Interviewer: The target is a gamma-glutamylcyclotransferase AIG2-like domain-containing protein from Pseudomonadota.

Target sequence: MATVHYIAYGSNLHPQRLTARVPTARPVDVVELPGHKLAFHKRSVDGSAKCHVYTQQPPGCRAYGVLYEFHARHKRRLDMAEGNGYREARADYPLKDEGRVPYIYVARSTHIDPRLVPYHWYKELVLAGARYHGFPDDYIRSIEATPSMTDPDVNRSRTHEDLLKEMGHI

Starting binder: VKEKDIKFLTDDQMDTIAAIIKDGMQKAKGPEDLIAFLRRESKKRGVSFEMTLAVLKKALRNMD

Predicted complex (target, then binder):
């Protein structure tokens, strides 16, 4: 059985969100990513900001993520859900097994826009995942401090708020 | 075909549709080319084009 290793750092942090896209996903480990900085700077087709992680930051900058594994047959489902505004990169995270290198989605340069803000439900999905996995309080507070806006699409908001309720987050 | 009908897809059908959509997103030169790609590949791989469209619409609403 071929498995894929993937580092989530945004809305896919919470297993209920990720398994809705990739039924075989399982969390393996919480990961610390030195020299990485989380920002809500990826331009989405819905007009809002989604997560991006910058690399090659000073060593005091760090992001947190979760190493997931899932069955390789489901890779295209996740690729479809992430869309063309992200690209795959090799994560600098050592695995025990030779030849297994986790991947991470990073925003394409054409899809970075620091002027945008996330929808409130999206920011709450990131927070729900961060809390579920026990990320440090100061990291969670920095995400909480990010400005967000109300999604004008009432049905999309309701769908994601229902998921957040199922998670016990709201 | 409505978004709610997606729940009736088998895992194999969903995997096939997801691959078609991702390939189309990468290869197509615009919206009309994407639709033509999805129609052709859906027929070739034995999945409903209407279901492929429904999955695309859901993905675009919930992308990222």
């Amino acid at each position: 059985m071929a498995t894929v290793h993937y580092i989530a750092y945004g809305s896919n942090l919470h297993p209920q969100r990720l398994t809705a896209r990739v039924p075989t996903a399982r969390p393996v480990d919480v990961v610390e990513l030195p020299g990485h900085k989380l920002a809500f700077h990826k331009r989405s087709v819905d007009g809002s900001a989604k997560c991006h992680v910058y690399t090659q930051q000073p060593p005091g900058c760090r992001a947190y993520g979760v190493l997931y594994e899932f069955h390789a047959r489901h890779k295209r489902r996740l690729d479809m859900a992430e869309g063309n505004g992200y690209r795959e990169a090799r994560a600098d995270y050592p695995l025990k097994d030779e030849g297994r290198v986790p991947y991470i989605y990073v925003a394409r340069s054409t899809h970075i826009d620091p002027r945008l803000v996330p929808y409130h439900w999206y920011k709450e999905l990131v927070l729900a995942g961060a809390r579920y996995h026990g990320f440090p309080d100061d990291y969670i507070r920095s995400i909480e401090a990010t400005p967000s806006m109300t999604d004008p699409d009432v049905n999309r908001s309701r769908t994601h708020e229902d998921l957040l309720k199922e998670m016990g987050h709201i | 075909v409505k978004e709610k009908d997606i729940k009736f897809l088998t895992d194999d059908q969903m995997d096939t549709i997801a691959a078609i959509i991702k390939d189309g997103m990468q290869k197509a030169k615009g919206p009309e080319d994407l639709i033509a790609f999805l129609r052709r590949e859906s027929k070739k791989r034995g999945v409903s084009f209407e279901m492929t469209l429904a999955v695309l619409k859901k993905a675009l609403r919930n992308m990222d």

Designer: Every structure here, and every gain, loss or lack of change, is computed rather than measured.

Interviewer: What does D11I do, in the binder's second helix?

Designer: It is expected to hurt badly. D11 forms a salt bridge and a backbone hydrogen bond with the target's R77, whereas the mutant has no reliable predicted pose. Isoleucine offers arginine neither a charge nor a polar side chain, which may be why. We keep the starting design as the parent sequence.

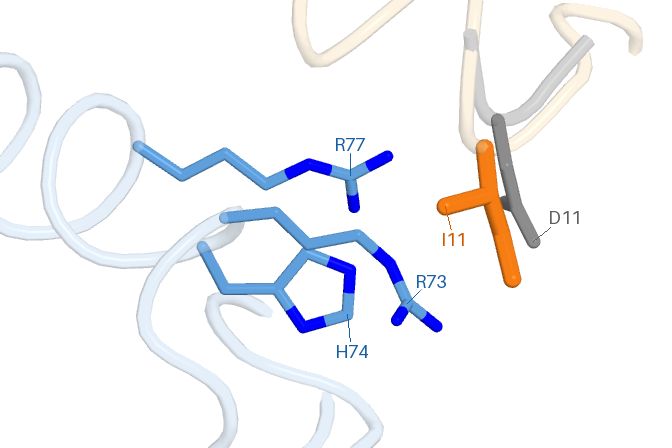
D11I near the target's R73, H74 and R77, with the old side chain gray, the new one orange and target residues blue. Only one of the repeated predictions is pictured each time, with dashes for its possible hydrogen bonds; the text goes by what most predictions agree on, which may be fewer bonds.

Interviewer: And M25N, farther along that helix?

Designer: This replacement is expected to hurt. The backbone of M25 hydrogen-bonds to the target's N84, and with asparagine the binder cannot be placed confidently. A backbone bond needs no particular side chain, so that contact alone doesn't explain the result.

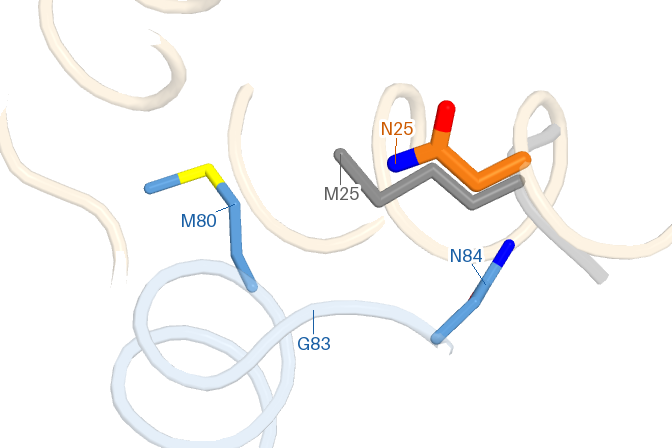
M25N beside the target's M80, G83 and N84.

Interviewer: How about M25Y?

Designer: Tyrosine is expected to help a great deal. It keeps the backbone bond to the target's N84, lies against M80, G83 and N84, and hydrogen-bonds to the M80 backbone. A broad ring with a polar tip seems well suited to this surface. The mutant becomes the parent sequence.

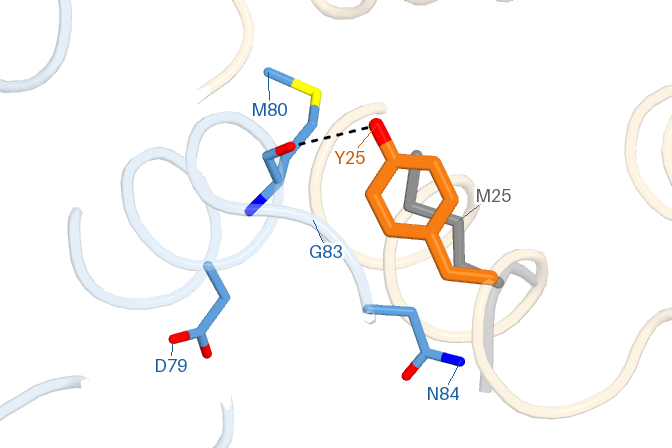
M25Y with the target's D79, M80, G83 and N84.

Interviewer: What happens with M14L, also in the second helix?

Designer: It is expected to hurt, so methionine stays. Both side chains rest against the target's R77, and the contacts leave the difference unexplained. Perhaps unbranched methionine follows the arginine's shape more easily.

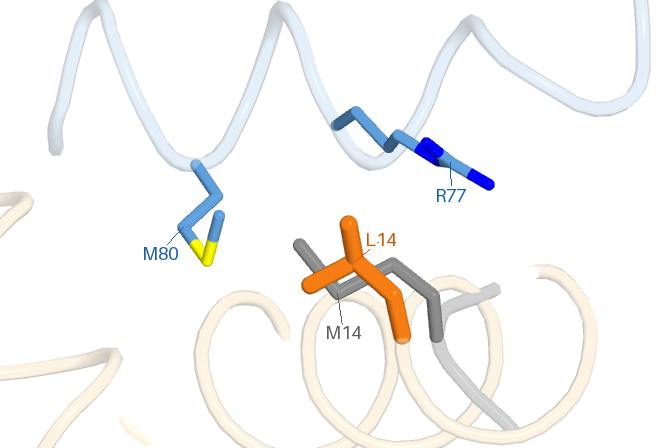
M14L near the target's R77 and M80.

Interviewer: Suppose we make Y25V.

Designer: That is expected to hurt severely. The parent's tyrosine covers the target's M80, G83 and N84, while valine yields no dependable pose. It is probably too short to span that patch, and it has no hydroxyl for the M80 backbone.

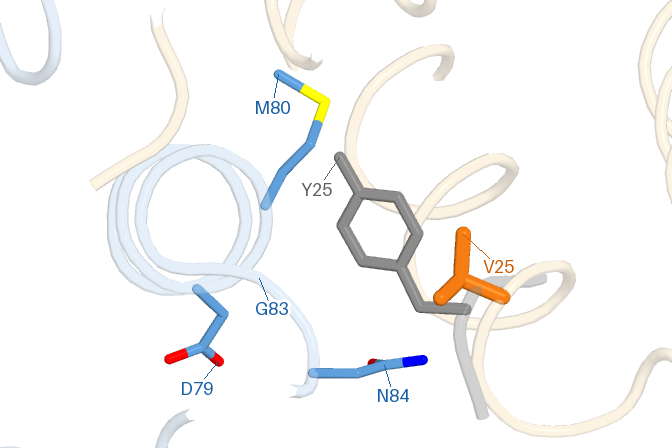
Y25V beside the target's D79, M80, G83 and N84.

Interviewer: What about K22Y in the second helix, together with E32K in the third?

Designer: The pair is expected to help greatly, and both enter the parent sequence. K22 lies against the target's D79, and tyrosine extends that packing to R76, plausibly because a ring sits well along arginine. Position 32 has no lasting target contact before or after. The binder's R61 also gains contact with the target's R156. Since the replacements arrive together, neither can take the credit alone.

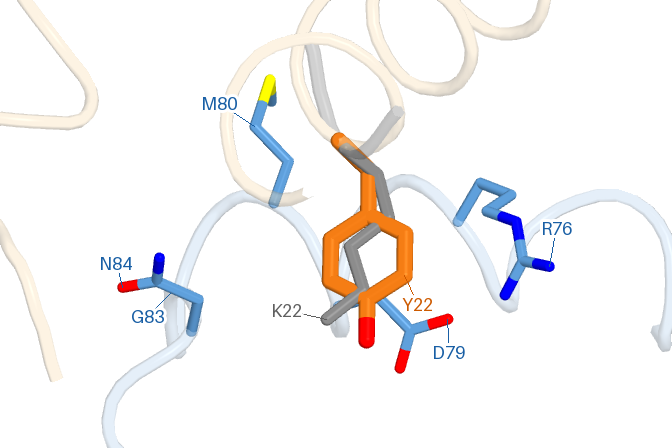
K22Y with the target's R76, D79, M80, G83 and N84.

Interviewer: How does Y25H fare with L60F, in the fourth helix?

Designer: Together they are expected to hurt a lot. Histidine only grazes the target's N84, giving up tyrosine's packing and hydrogen bonds. F60 settles against the target's V45, which leucine hardly reaches, but the binder's A19 and A59 lose contact with the target's R76 and M80, respectively. The smaller ring is a likely culprit, though L60F may contribute.

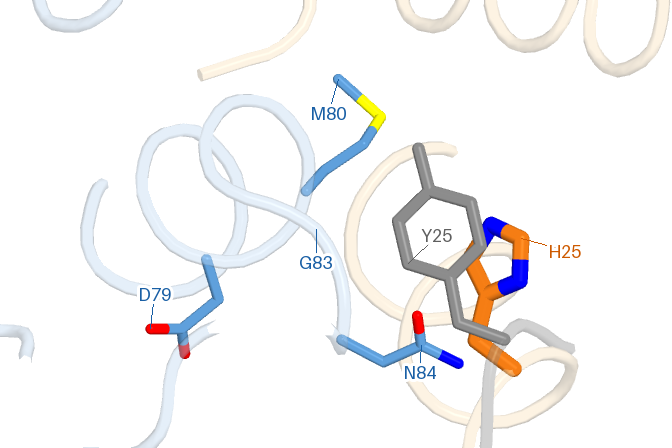
Y25H near the target's D79, M80, G83 and N84.

Interviewer: And Y22F?

Designer: It is expected to make little difference, so the parent sequence stands. Phenylalanine meets the target's R76 and D79 just as tyrosine does, although the binder's R61 leaves the target's R156. The hydroxyl at position 22 appears dispensable.

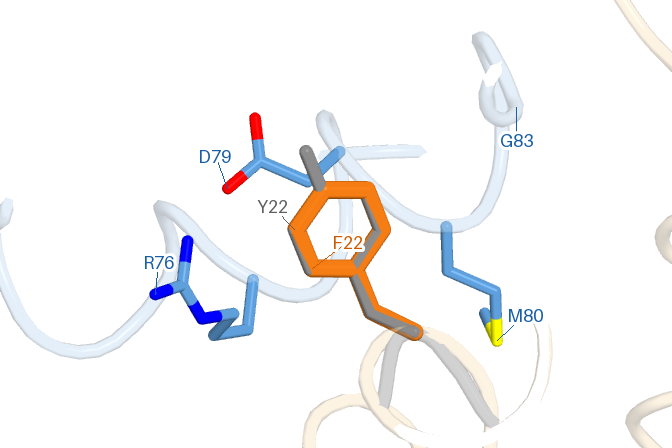
Y22F with the target's R76, D79, M80 and G83.

Interviewer: What does the neighboring replacement I21E do?

Designer: It is expected to hurt badly. I21 presses against the target's M80, and the glutamate mutant has no trustworthy pose. Burying a charge against methionine would cost it its surrounding water without providing a partner.

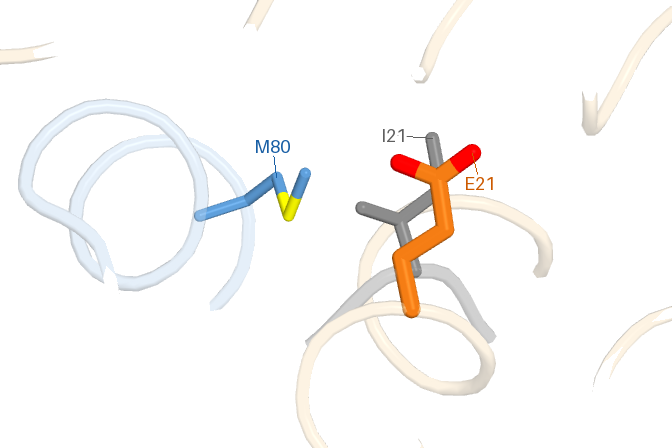
I21E beside the target's M80.

Interviewer: What about M63S, in the binder's C-terminal tail?

Designer: Serine is expected to hurt. It retains the backbone hydrogen bond to the target's K50 but loses methionine's packing on V45, E82 and G83, presumably for lack of reach. Elsewhere, the binder's Y25 loses its backbone bond and A59 its packing, while R61 trades the target's R156 for a salt bridge with D153.

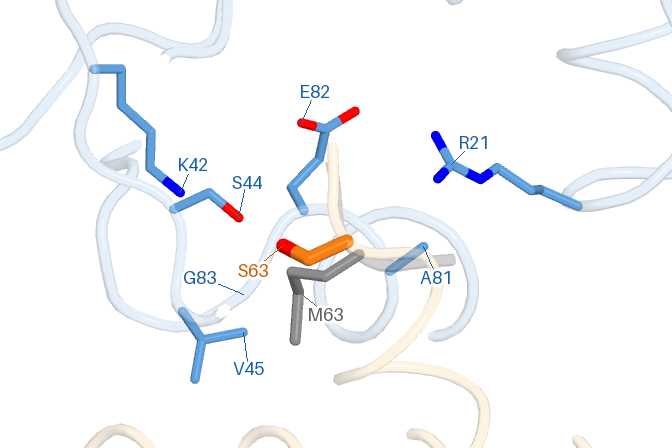
M63S among the target's K42, S44, V45, E82 and G83.

Interviewer: Take A18Q in the second helix with R61D in the fourth.

Designer: That mutant is expected to hurt considerably, and its pose is uncertain. In the parent, A18 nestles among the target's R76, R77 and M80, while R61 touches the target's R156. Glutamine may crowd alanine's niche, but the charge reversal at 61 could matter too.

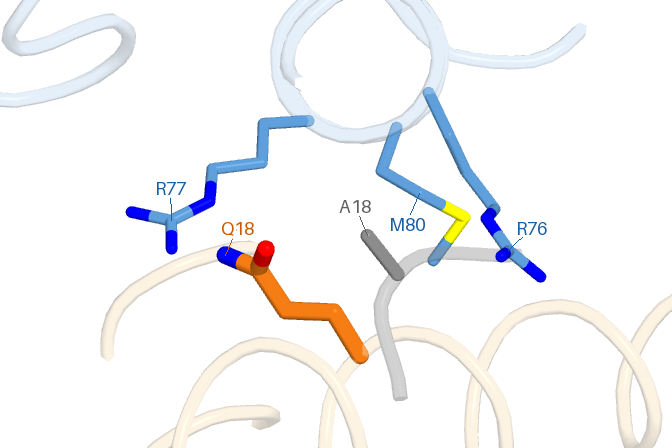
A18Q with the target's R76, R77 and M80.

Interviewer: And A59L in the fourth helix, with D64L at the terminus?

Designer: They are expected to hurt heavily, and the binder shifts on the target. L59 adds the target's A81 to alanine's contact with M80. D64, however, makes salt bridges with the target's K42 and K50, hydrogen-bonds to S11, S44 and A81, and touches Y86. L64 has only a backbone bond to the target's R21. The binder's R61 and N62 find new hydrogen bonds, but losing that polar network probably outweighs them. Extra bulk at 59 may share the blame.

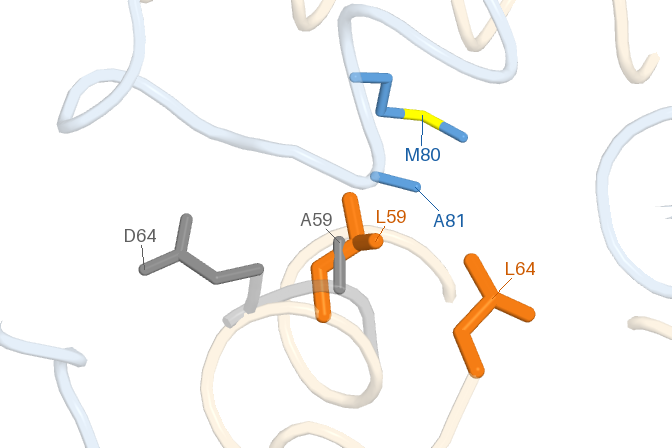
D64L and A59L with the target's M80 and A81, the old binder laid onto the new pose.

Interviewer: How do D11S and A19T behave together in the second helix?

Designer: They are expected to have little net effect and are not carried forward. Serine replaces the salt bridge to the target's R77 with a hydrogen bond and keeps the backbone bond. Threonine only brushes the target's R76, where alanine packs. Set beside D11I, this suggests position 11 needs polarity more than charge.

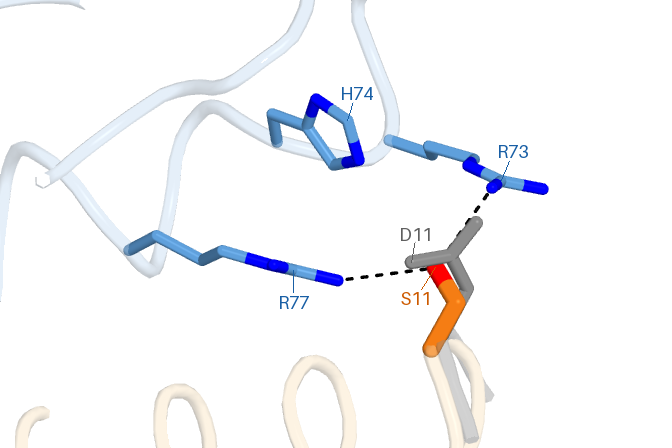
D11S near the target's R73, H74 and R77.

Interviewer: What of D12R with A18I, in the same helix?

Designer: The combination is expected to hurt sharply. D12 pairs with the target's R73, whereas arginine, bearing the same charge as R73, finds no stable partner. I18 still touches the target's R76, R77 and M80, but the binder's A19 loses R76 and Y25 loses M80. Isoleucine may prop the helix away from the surface, though we cannot separate that from the lost salt bridge.

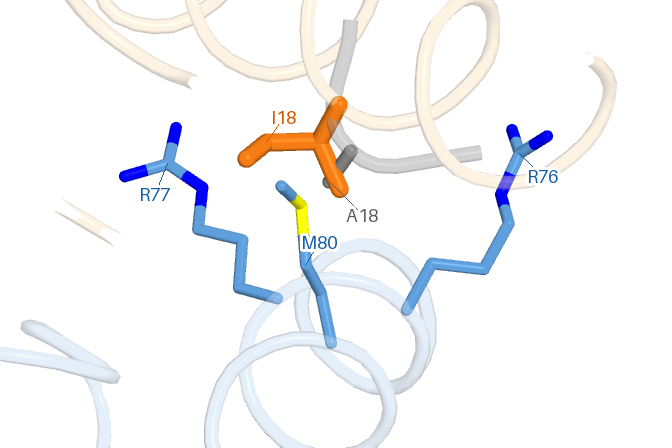
A18I with the target's R76, R77 and M80.

Interviewer: And D15N, one turn along from position 12?

Designer: It is expected to be roughly neutral, so we keep aspartate. Salt bridges to the target's R73 and R77 give way to a hydrogen bond with R77. Meanwhile, the binder's D11 picks up the target's R73 and H74, which may compensate.

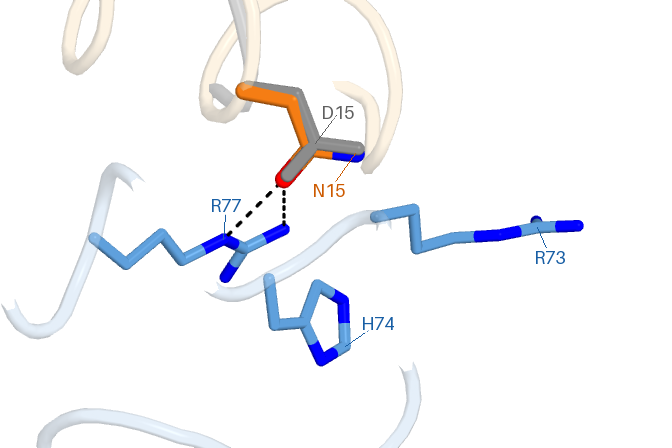
D15N beside the target's R73, H74 and R77.

Interviewer: What happens when A19Y accompanies Y22E?

Designer: This mutant is expected to hurt. Y19 contacts the target's R76, as alanine does. E22 keeps the packing on the target's R76 and D79 and forms a salt bridge with R76, but sits near the negative D79. The binder's A59 also loses the target's M80. Charge repulsion or bulk at 19 could be responsible; this pair cannot tell us which.

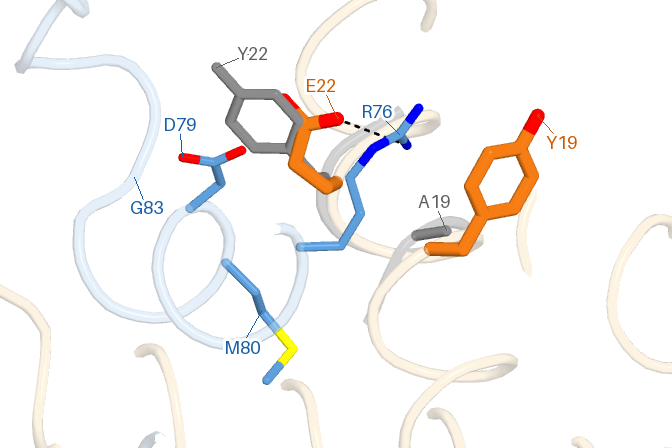
Y22E and A19Y with the target's R76, D79, M80 and G83.

Interviewer: And Y22D alone?

Designer: Little change is expected, and tyrosine stays. Aspartate likewise touches both target residues, pairing with R76 while lying near D79. The binder's A19 gains a backbone bond to R76 and D23 a salt bridge to it, while A59 loses the target's M80. So position 22 can accept an acid, which casts some suspicion on A19Y in the previous mutant.

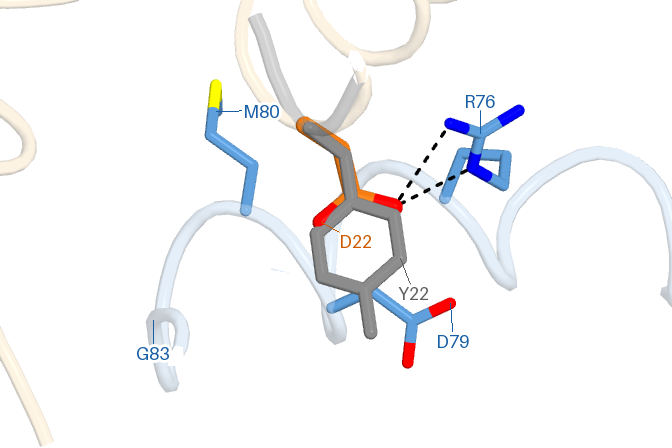
Y22D near the target's R76, D79, M80 and G83.

Interviewer: How about D11A with I21Y?

Designer: They are expected to hurt greatly, leaving no convincing pose. Alanine removes the charge that pairs with the target's R77, and unlike serine offers no polar substitute. Tyrosine may be too large for isoleucine's place against the target's M80. Either could account for it.

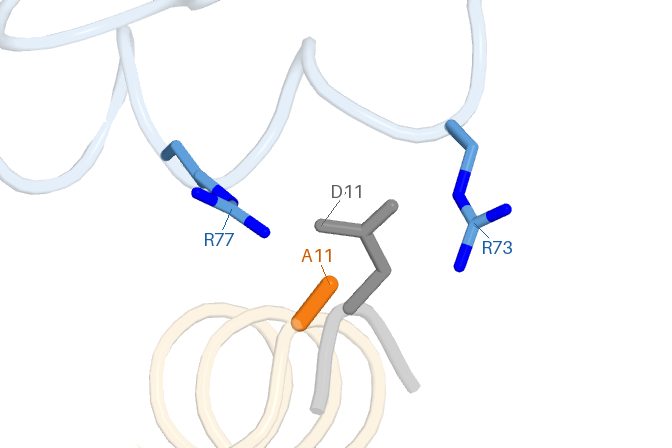
D11A beside the target's R73 and R77.

Interviewer: And V55F in the fourth helix, with M63N?

Designer: These are expected to hurt badly. F55 touches the target's M80, as valine does. N63 keeps the backbone bond to the target's K50 and adds a hydrogen bond to S44, but gives up the packing on V45, E82 and G83. The binder's D64 rearranges, gaining a salt bridge to the target's R21 and losing its packing on K42. As with M63S, polar contacts seem a poor substitute for methionine, although V55F may add to the damage.

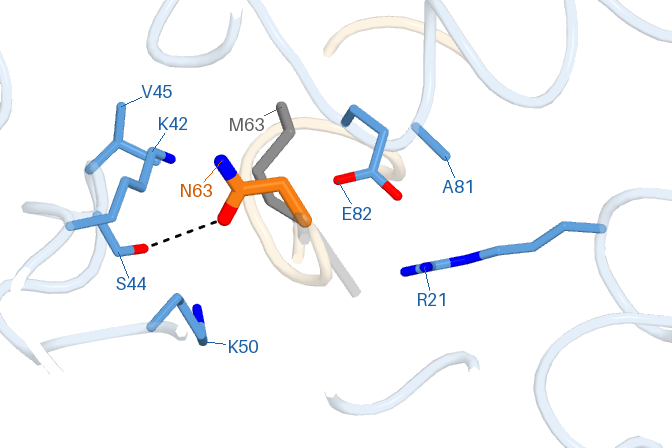
M63N among the target's R21, K42, S44, V45, K50 and E82.

Interviewer: Which design comes out best overall?

Designer: The one carrying K22Y, Y25 in place of M25, and E32K. It is predicted to be far better than the start, with a confidently modelled interface.

Final binder: VKEKDIKFLTDDQMDTIAAIIYDGYQKAKGPKDLIAFLRRESKKRGVSFEMTLAVLKKALRNMD

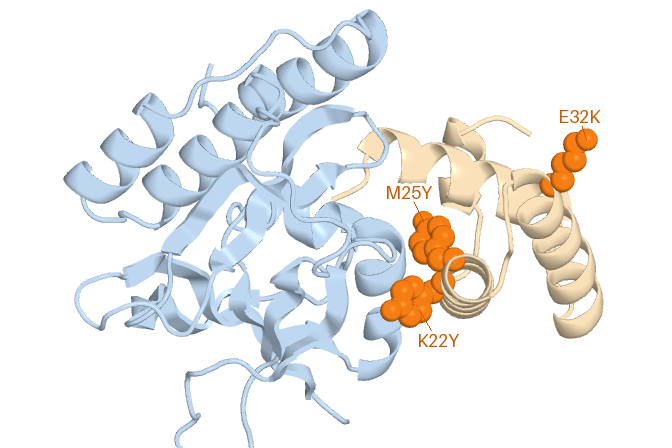
The final complex, with the target pale blue, the binder pale orange and side chains that differ from the start as orange spheres.

Interviewer: What does this target want from a binder?

Designer: The predictions favor a snug, nonpolar surface around the target's M80, supplied by the binder's A18, I21, V55 and A59. Tyrosine at 25 is the clearest single gain, covering the target's M80, G83 and N84 and bonding to the M80 backbone.

Facing the target's R73 and R77, they favor acidic or polar residues at binder positions 11 and 15, aspartate at 12 and methionine at 14. Position 22 is more forgiving, accepting tyrosine, phenylalanine or aspartate. In the tail, they favor M63 for packing and D64 for the target's K42 and K50.

They argue against a nonpolar residue at 11, an acid at 21, and smaller side chains at 25 or 63. Enlarging 18, 19, 21, 55 or 59 substantially, reversing the charge at 12 or removing it at 64 also looks risky, though that evidence comes only from paired replacements.